# Side-chain swaps in a nanobody designed against a Dabb family protein

The target is a Dabb family protein from Oscillospiraceae.

Target sequence: MIRHIVMWKLTDEAKNSNLQGFVADLQSKFKALIGLVDGLMEIELGLTYEASDYPLVLCCKFTSKEALEGYQVHPAHLAIKDCIKKNTSARIAADYEA

Starting nanobody, numbered sequentially along the chain: QVQLVETGGGLVQPGGSLRLSCAASGFTGNILAMGWARQVPGKGLEWVSYIFGDGLTFYQDSVKGRFTISRDNAKSTVYLQMNSLKPEDTAVYYCATAEESRRSGIVPRSWGQGTQVTVSS

The two are predicted to dock like this:
């Protein structure tokens, strides 16, 4: 099993608009990838409940490294990524075997 | 449980057009996305196009610019407009949904029975 964790800084515009609606819409899109993207088992997006430099957090579980690689280039994921890029200013990630 | 009924398949010459329709009923929760997959003869199942609940779409590279997915929210119907059809588009086309579930890691899917699209001279 592969865990894929991504965290983003949000733009000031994103923080000052309907942030809860934005996150809920993104979470719905990410959930829809289960069964669409081969080997994607779990995916969840949320906001940290306390202040953080990287408050937008994505947690994924994949069956294999190959499944994670397929996800990274999958057209459905790329479409979601464009929405995130417009609302974020920095990204960090960790991938580990569990 | 969601039930899906596909229509619009058939035989068409290369360069022709078809419009597939998929009517969905029997919802018990939110539909996260709807889309089309196809079974090309001798190959596995592949996703063609998908439309998310907020209208965001994606397309497989081989169909971009030729196929357009759309939905009619009032009728719970998704459409696939297929233009400039090629013999390689010959497949059984399946409508599918991604449904919201309370169980973590589970996204129930409903599938239609499929509609044949044949592109041949």
């Amino acid at each position: 099993m592969i865990r894929h964790i991504v965290m983003w800084k949000l733009t000031d515009e994103a923080k000052n608009s309907n942030l809860q609606g934005f996150v809920a819409d993104l979470q719905s899109k990410f959930k829809a990838l289960i069964g669409l993207v081969d080997g994607l088992m779990e995916i969840e997006l949320g906001l940290t409940y306390e202040a953080s430099d990287y408050p937008l957090v994505l947690c994924c579980k994949f069956t294999s490294k190959e499944a994670l690689e397929g996800y990274q280039v999958h057209p459905a994921h790329l479409a979601i990524k464009d929405c995130i890029k417009k609302n974020t200013s920095a990204r960090i990630a960790a991938d580990y075997e569990a | 449980q969601v039930q899906l009924v596909e229509t619009g398949g058939g035989l068409v010459q290369p360069g022709g057009s078809l419009r597939l329709s998929c009517a969905a009923s029997g919802f018990t929760g939110n539909i996260l996305a709807m889309g089309w997959a196809r079974q090309v003869p001798g190959k596995g199942l592949e996703w063609v196009s998908y439309i998310f609940g907020d209208g965001l779409t994606f397309y497989q590279d081989s169909v971009k610019g030729r196929f357009t997915i759309s939905r009619d929210n009032a009728k719970s119907t998704v459409y696939l407009q297929m233009n400039s059809l090629k013999p390689e588009d010959t497949a059984v086309y399946y409508c599918a949904t991604a449904e919201e579930s309370r169980r973590s890691g589970i996204v129930p899917r409903s599938w239609g029975q499929g509609t044949q699209v044949t592109v041949s001279s």

All structures and binding effects described here are computed, not measured.

## 1. G29L

Variant G29L has higher predicted target affinity than the starting nanobody and becomes the working design. Neither glycine nor leucine at this CDR1 position holds a steady contact with the target. Any benefit is presumably indirect, perhaps from a less flexible loop.

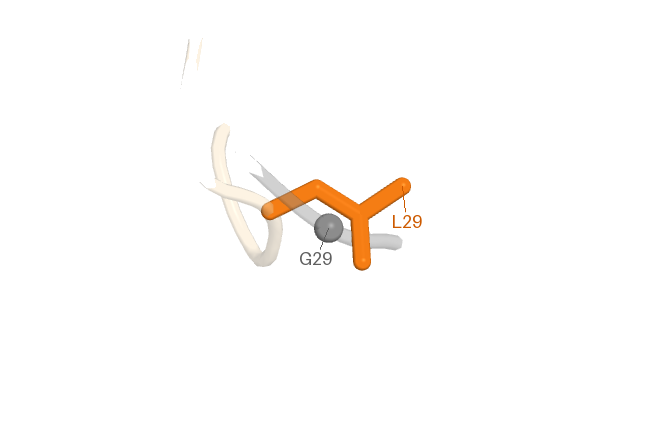
G29L, with the old side chain in gray and the new in orange; target residues, blue in the close-ups, are too distant to appear here. Each close-up shows one of several predicted models, with close polar atoms joined by dashes; only those that persist from model to model count as bonds in the text.

## 2. S104G

With S104G, predicted binding weakens sharply, and the swap is dropped. The CDR3 serine only grazes target E44, yet the glycine variant cannot be placed reliably on the target. So slight a contact does not explain the loss.

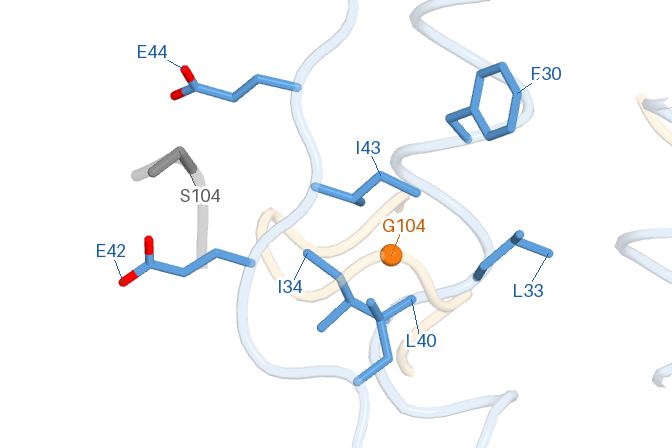
S104G overlaid on the earlier pose, near target I34, E42 and E44.

## 3. L32Q

As for L32Q, the binder ends up with far weaker predicted binding, so leucine stays. In CDR1, L32 rests against S28, K31 and A32 on a target helix; with glutamine, no dependable pose emerges. A polar amide is probably a poor partner for the alanine methyl group and the lysine's hydrocarbon stem.

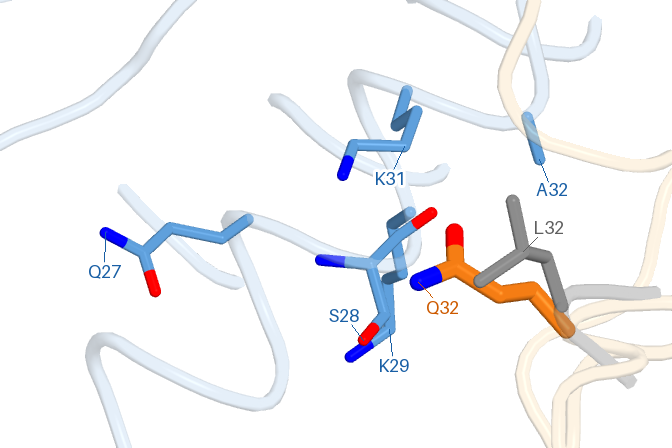
L32Q superimposed on the earlier pose, beside target S28, K31 and A32.

## 4. I106P

Variant I106P has lower predicted affinity than the working design and is set aside. I106, in CDR3, has no lasting target contact, but the swap leaves the binding pose uncertain. Proline restricts the backbone and may distort the loop beside binder V107.

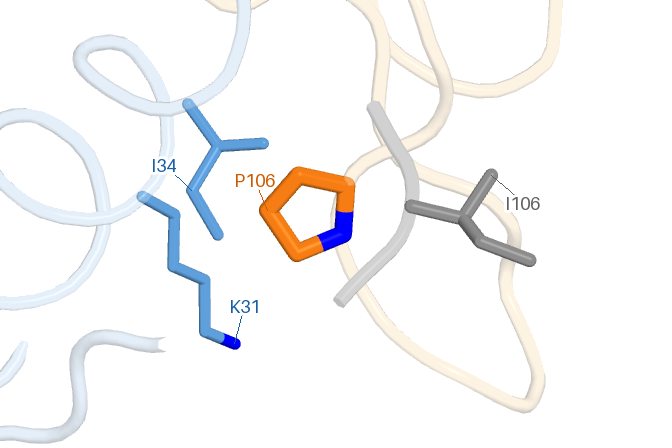
I106P, with target K31 and I34.

## 5. R109P

With R109P, modelled binding weakens, and arginine is retained. R109 in CDR3 hydrogen-bonds to the backbone of target A32 and I34 and lies against G35. Proline, which cannot donate hydrogen bonds, keeps only the G35 contact. Binder A98 gains packing on target A32, while binder V107 loses target K31. The missing hydrogen bonds are a likely cause.

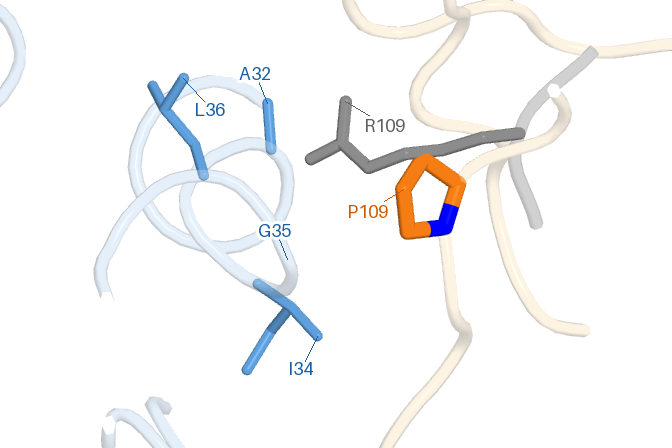
R109P, with target A32, I34, G35 and L36.

## 6. L56W

As for L56W, the binder is predicted to bind much worse, and the swap is discarded. L56 in CDR2 touches target K29, A79 and C83, spanning two helices. The tryptophan variant finds no reliable pose, suggesting that its large, rigid ring does not fit there.

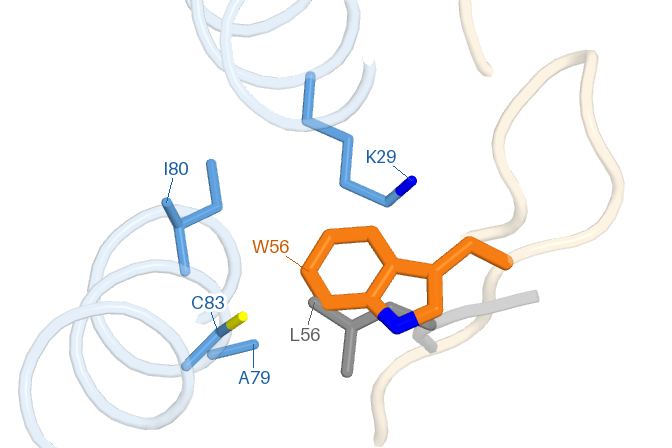
L56W among target K29, A79, I80 and C83.

## 7. F52I

Variant F52I falls far below the working design in predicted affinity and is not kept. The CDR2 phenylalanine nestles against target K29, A32 and I80, whereas isoleucine leaves the complex poorly defined. Hydrophobicity alone seems insufficient: a shorter, branched side chain may not fill the space as the flat ring does.

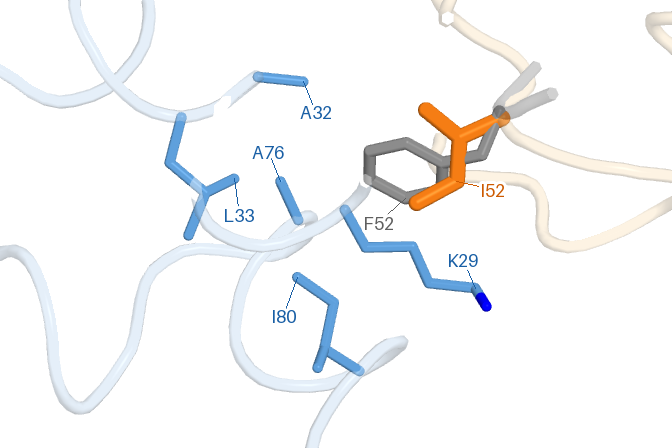
F52I overlaid on the earlier pose, with target K29, A32 and I80.

## 8. F58W

With F58W, predicted binding declines, so phenylalanine remains. F58 in CDR2 covers target L36, P75 and A76. Tryptophan keeps these contacts and adds H74, but binder L32 loses target S28. The larger ring may shift the binder enough to outweigh the added contact.

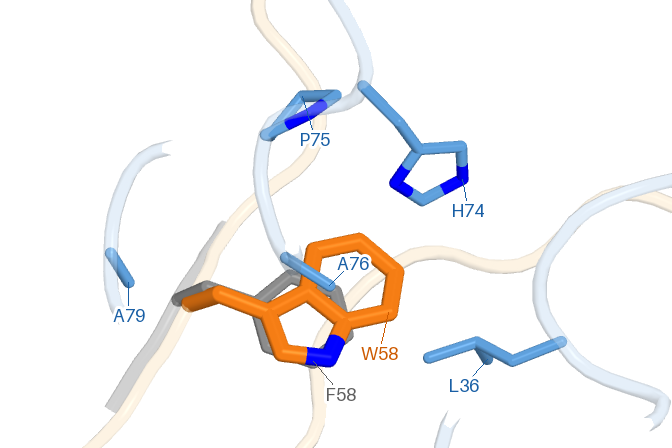
F58W against target L36, H74, P75 and A76.

## 9. D54R

As for D54R, the binder ends up far worse in predicted binding, and aspartate stays. D54 in CDR2 forms a salt bridge with target K29, although it also lies near the like-charged D25. Arginine might seem to suit D25, but it yields no trustworthy pose. Replacing attraction to K29 with repulsion is a plausible reason.

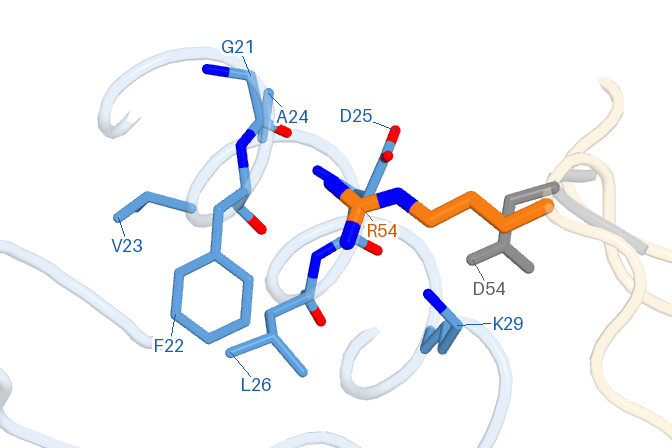
D54R superimposed on the earlier pose, near target D25 and K29.

## 10. Y50G+S104G

Variant Y50G+S104G has far higher predicted affinity and becomes the working design. Y50 in CDR2 had leaned on target L36, and S104 had brushed E44; neither glycine makes a steady contact. Elsewhere, framework W47 gains a hydrogen bond to the target L36 backbone, and binder F52 and D54 gain packing on target A76 and K29, respectively. Binder L32 loses target S28, V107 loses K31, and R109 loses its hydrogen bond to A32.

Removing the tyrosine may let the surfaces settle together differently. However, Y50G is not tested alone and S104G alone is strongly unfavorable, so the gain can be assigned only to the pair.

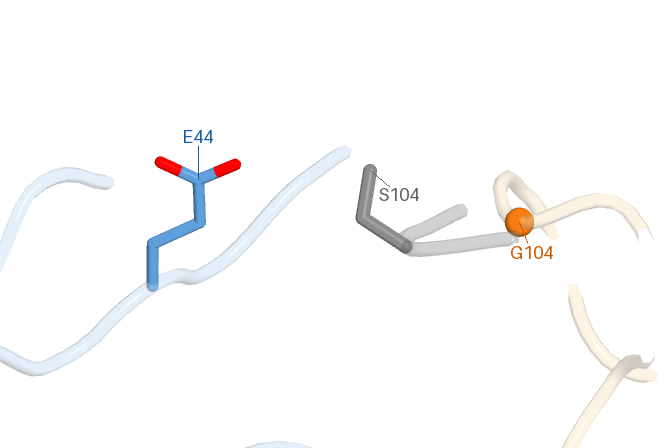
The S104G swap of this pair, with target E44.

## 11. A33I

With A33I, predicted binding drops steeply, and the swap is rejected. Binder A33 in CDR1 only skims target A32 and L36, while isoleucine packs against both. In exchange, binder F52 loses target A76, D54 loses its packing on K29, and A98 loses A32. The added bulk appears to prop the interface open.

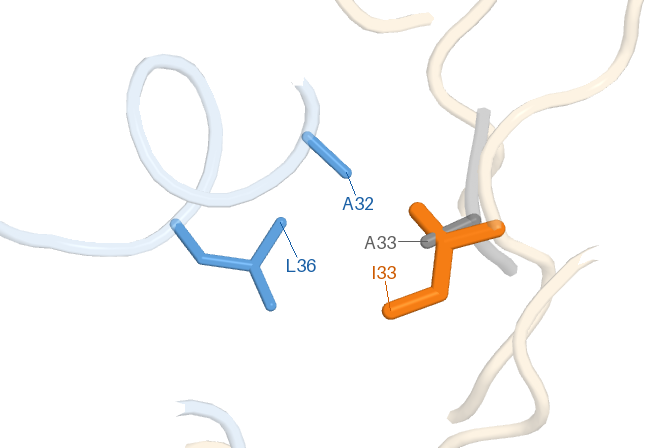
A33I facing target A32 and L36.

## 12. T57M

As for T57M, the binder is expected to bind about as well as before, and the working design keeps threonine. Both residues at this CDR2 position make only glancing contact with target A79, so methionine's extra length apparently finds little to engage.

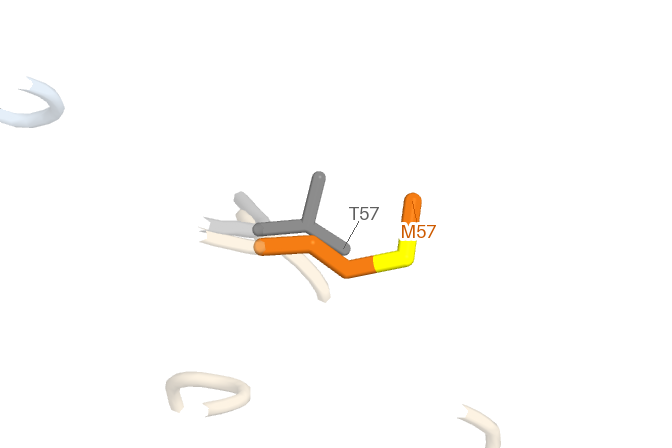
T57M, with no target residue near enough to be drawn.

## 13. D54R+R109I

Variant D54R+R109I has much lower predicted affinity than the working design and is dropped. It removes the salt bridges from binder D54 to target K29 and from binder R109 to target D38, along with R109's hydrogen bonds to the G35 and L36 backbone. No reliable pose remains. D54R is already very damaging alone, so the share due to R109I is unknown.

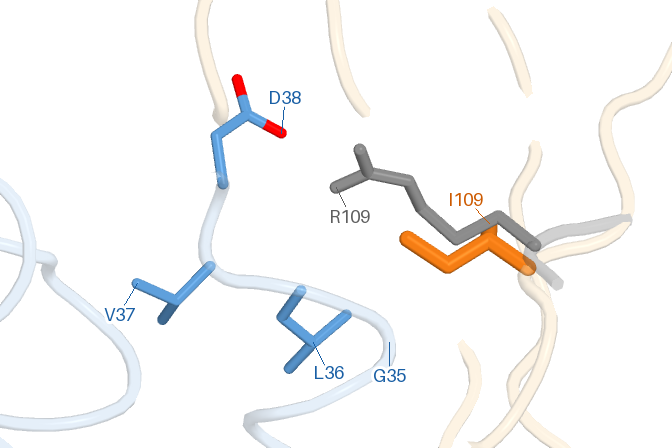
The R109I swap overlaid on the earlier pose, beside target G35, L36 and D38.

## 14. D54E+V107G

With D54E+V107G, modelled binding weakens greatly, and neither swap is kept. Glutamate preserves the salt bridge and packing with target K29 and is no longer close to D25. Binder position 107 has no steady contact before or after. The contacts therefore do not explain the loss, which could come from either swap or both.

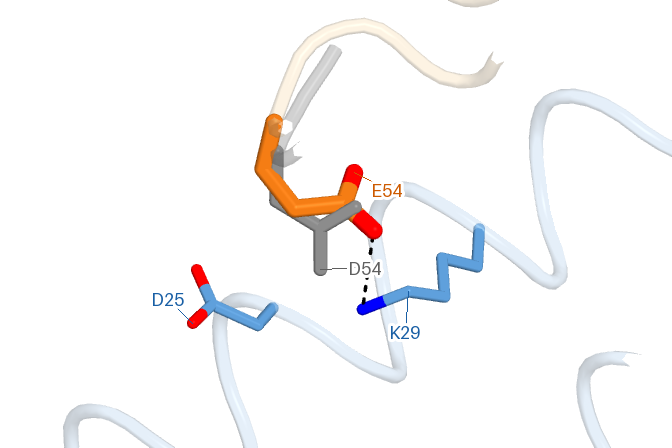
The D54E swap, with target D25 and K29.

## 15. L32Q+F52M

As for L32Q+F52M, the binder ends up with far poorer predicted binding, so both original residues stay. In the working design, binder L32 contacts target K31 and A32, and binder F52 fits among K29, A32, L33, A76 and I80. The variant has no well-defined pose. Flexible methionine may be a poor replacement for the ring, but L32Q could account for the result by itself.

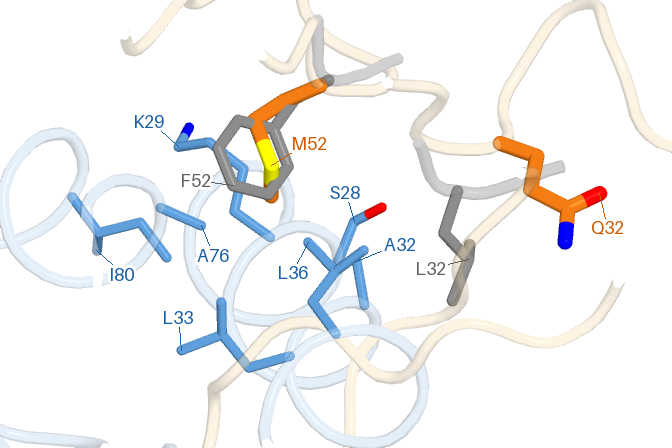
L32Q+F52M superimposed on the earlier pose, with target K29, A32, L33, A76 and I80.

## 16. F52W+G105I

Variant F52W+G105I has lower predicted affinity and is set aside. Tryptophan retains target K29, A76 and I80, adds A79 and hydrogen-bonds to the K29 backbone, but gives up A32 and L33. Binder D54 moves away from target D25 and loses its packing on K29. CDR3 position 105 has no steady contact with either residue. The larger ring may sit less snugly, although an effect of G105I on the loop cannot be excluded.

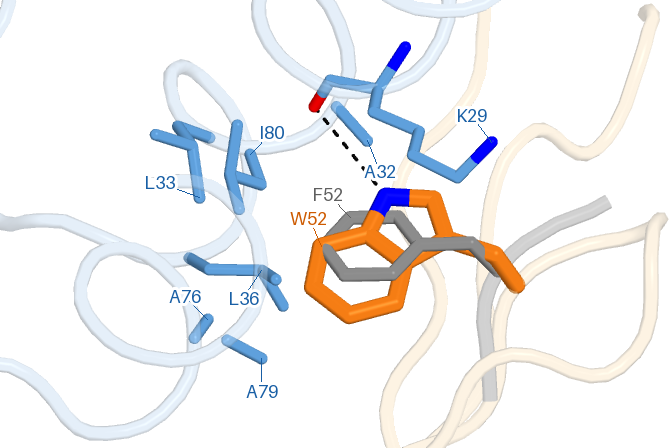
The F52W swap among target K29, A32, L33, A76, A79 and I80.

## 17. P108R

With P108R, predicted binding improves, and this variant becomes the working design. Neither residue at this CDR3 position contacts the target steadily, but the neighboring V107 regains its packing on target K31. Releasing the proline's backbone constraint may allow the loop to lie closer to the helix.

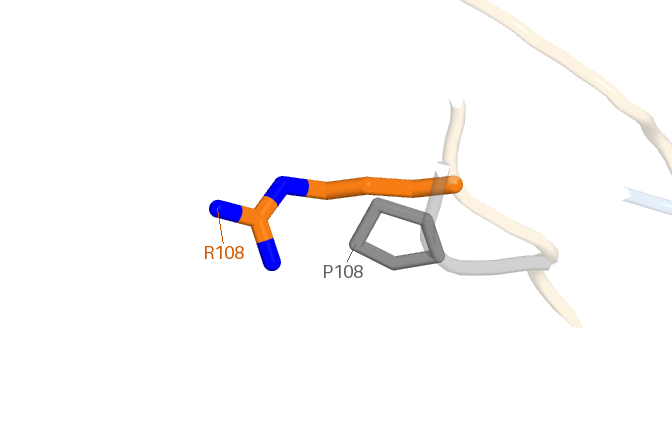
P108R, with no target residue close enough to be shown.

## 18. L56G

As for L56G, the binder ends up with about the same predicted binding, and leucine is retained. Glycine gives up the contacts with target K29, A79 and C83, while binder F52 loses target L33 and D54 loses its packing on K29. Taken with L56W, this suggests that the position has limited room but that leucine's contacts contribute little overall.

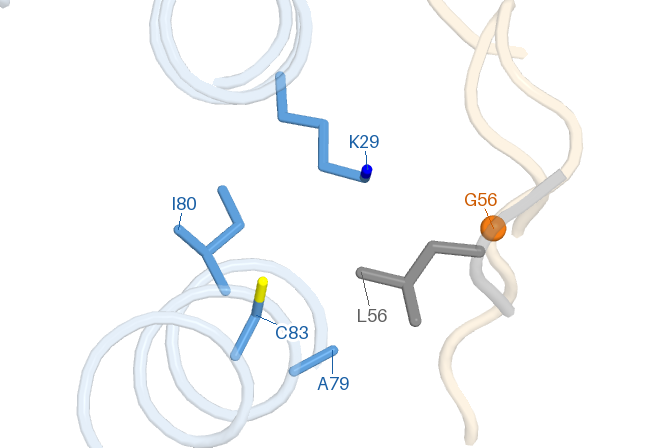
L56G, with target K29, A79, I80 and C83.

## The final design and what the predictions favor

The best design carries G29L+Y50G+S104G+P108R. It is predicted to bind far better than the starting nanobody, and its interface is modelled with confidence.

Final sequence: QVQLVETGGGLVQPGGSLRLSCAASGFTLNILAMGWARQVPGKGLEWVSGIFGDGLTFYQDSVKGRFTISRDNAKSTVYLQMNSLKPEDTAVYYCATAEESRRGGIVRRSWGQGTQVTVSS

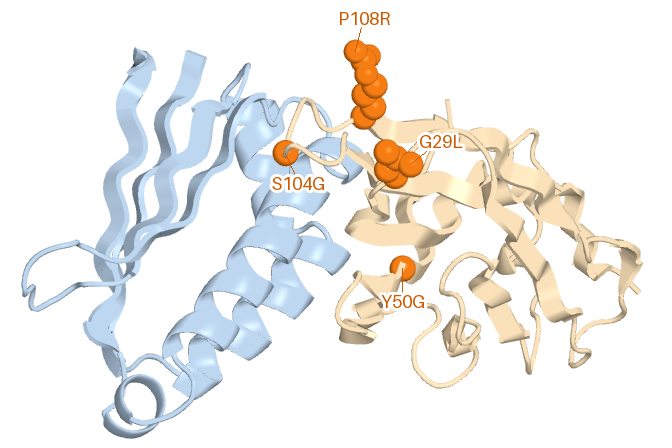
The final complex, with the target in pale blue, the binder in pale orange and the changed side chains as orange spheres.

The predictions favor a closely fitted hydrophobic center. Phenylalanine is preferred at binder position 52, among target K29, A32, L33, A76 and I80, and at 58, over L36, P75 and A76. Leucine at 32 suits target K31 and A32. Binder A98 and V107 add packing along the same target helix, and framework W47 both packs against and hydrogen-bonds to target L36 and H74.

Complementary charges surround this center. Aspartate at binder position 54 pairs with target K29, and E100, untested here, pairs with K31. Arginine at 109 reaches target D38 and donates hydrogen bonds to the G35 and L36 backbone.

Glycine at 50 together with glycine at 104, leucine at 29 and arginine at 108 are also favored, although none contacts the target steadily. Positions 56 and 57 tolerate glycine and methionine, respectively. The predictions argue against extra bulk at 33, 56 or 58, a polar residue at 32, loss of the ring at 52, a positive charge at 54, proline at 106 or 109, and glycine at 104 while Y50 remains. Against this target, preserving the fit of the whole interface appears to matter more than adding contacts at any one position.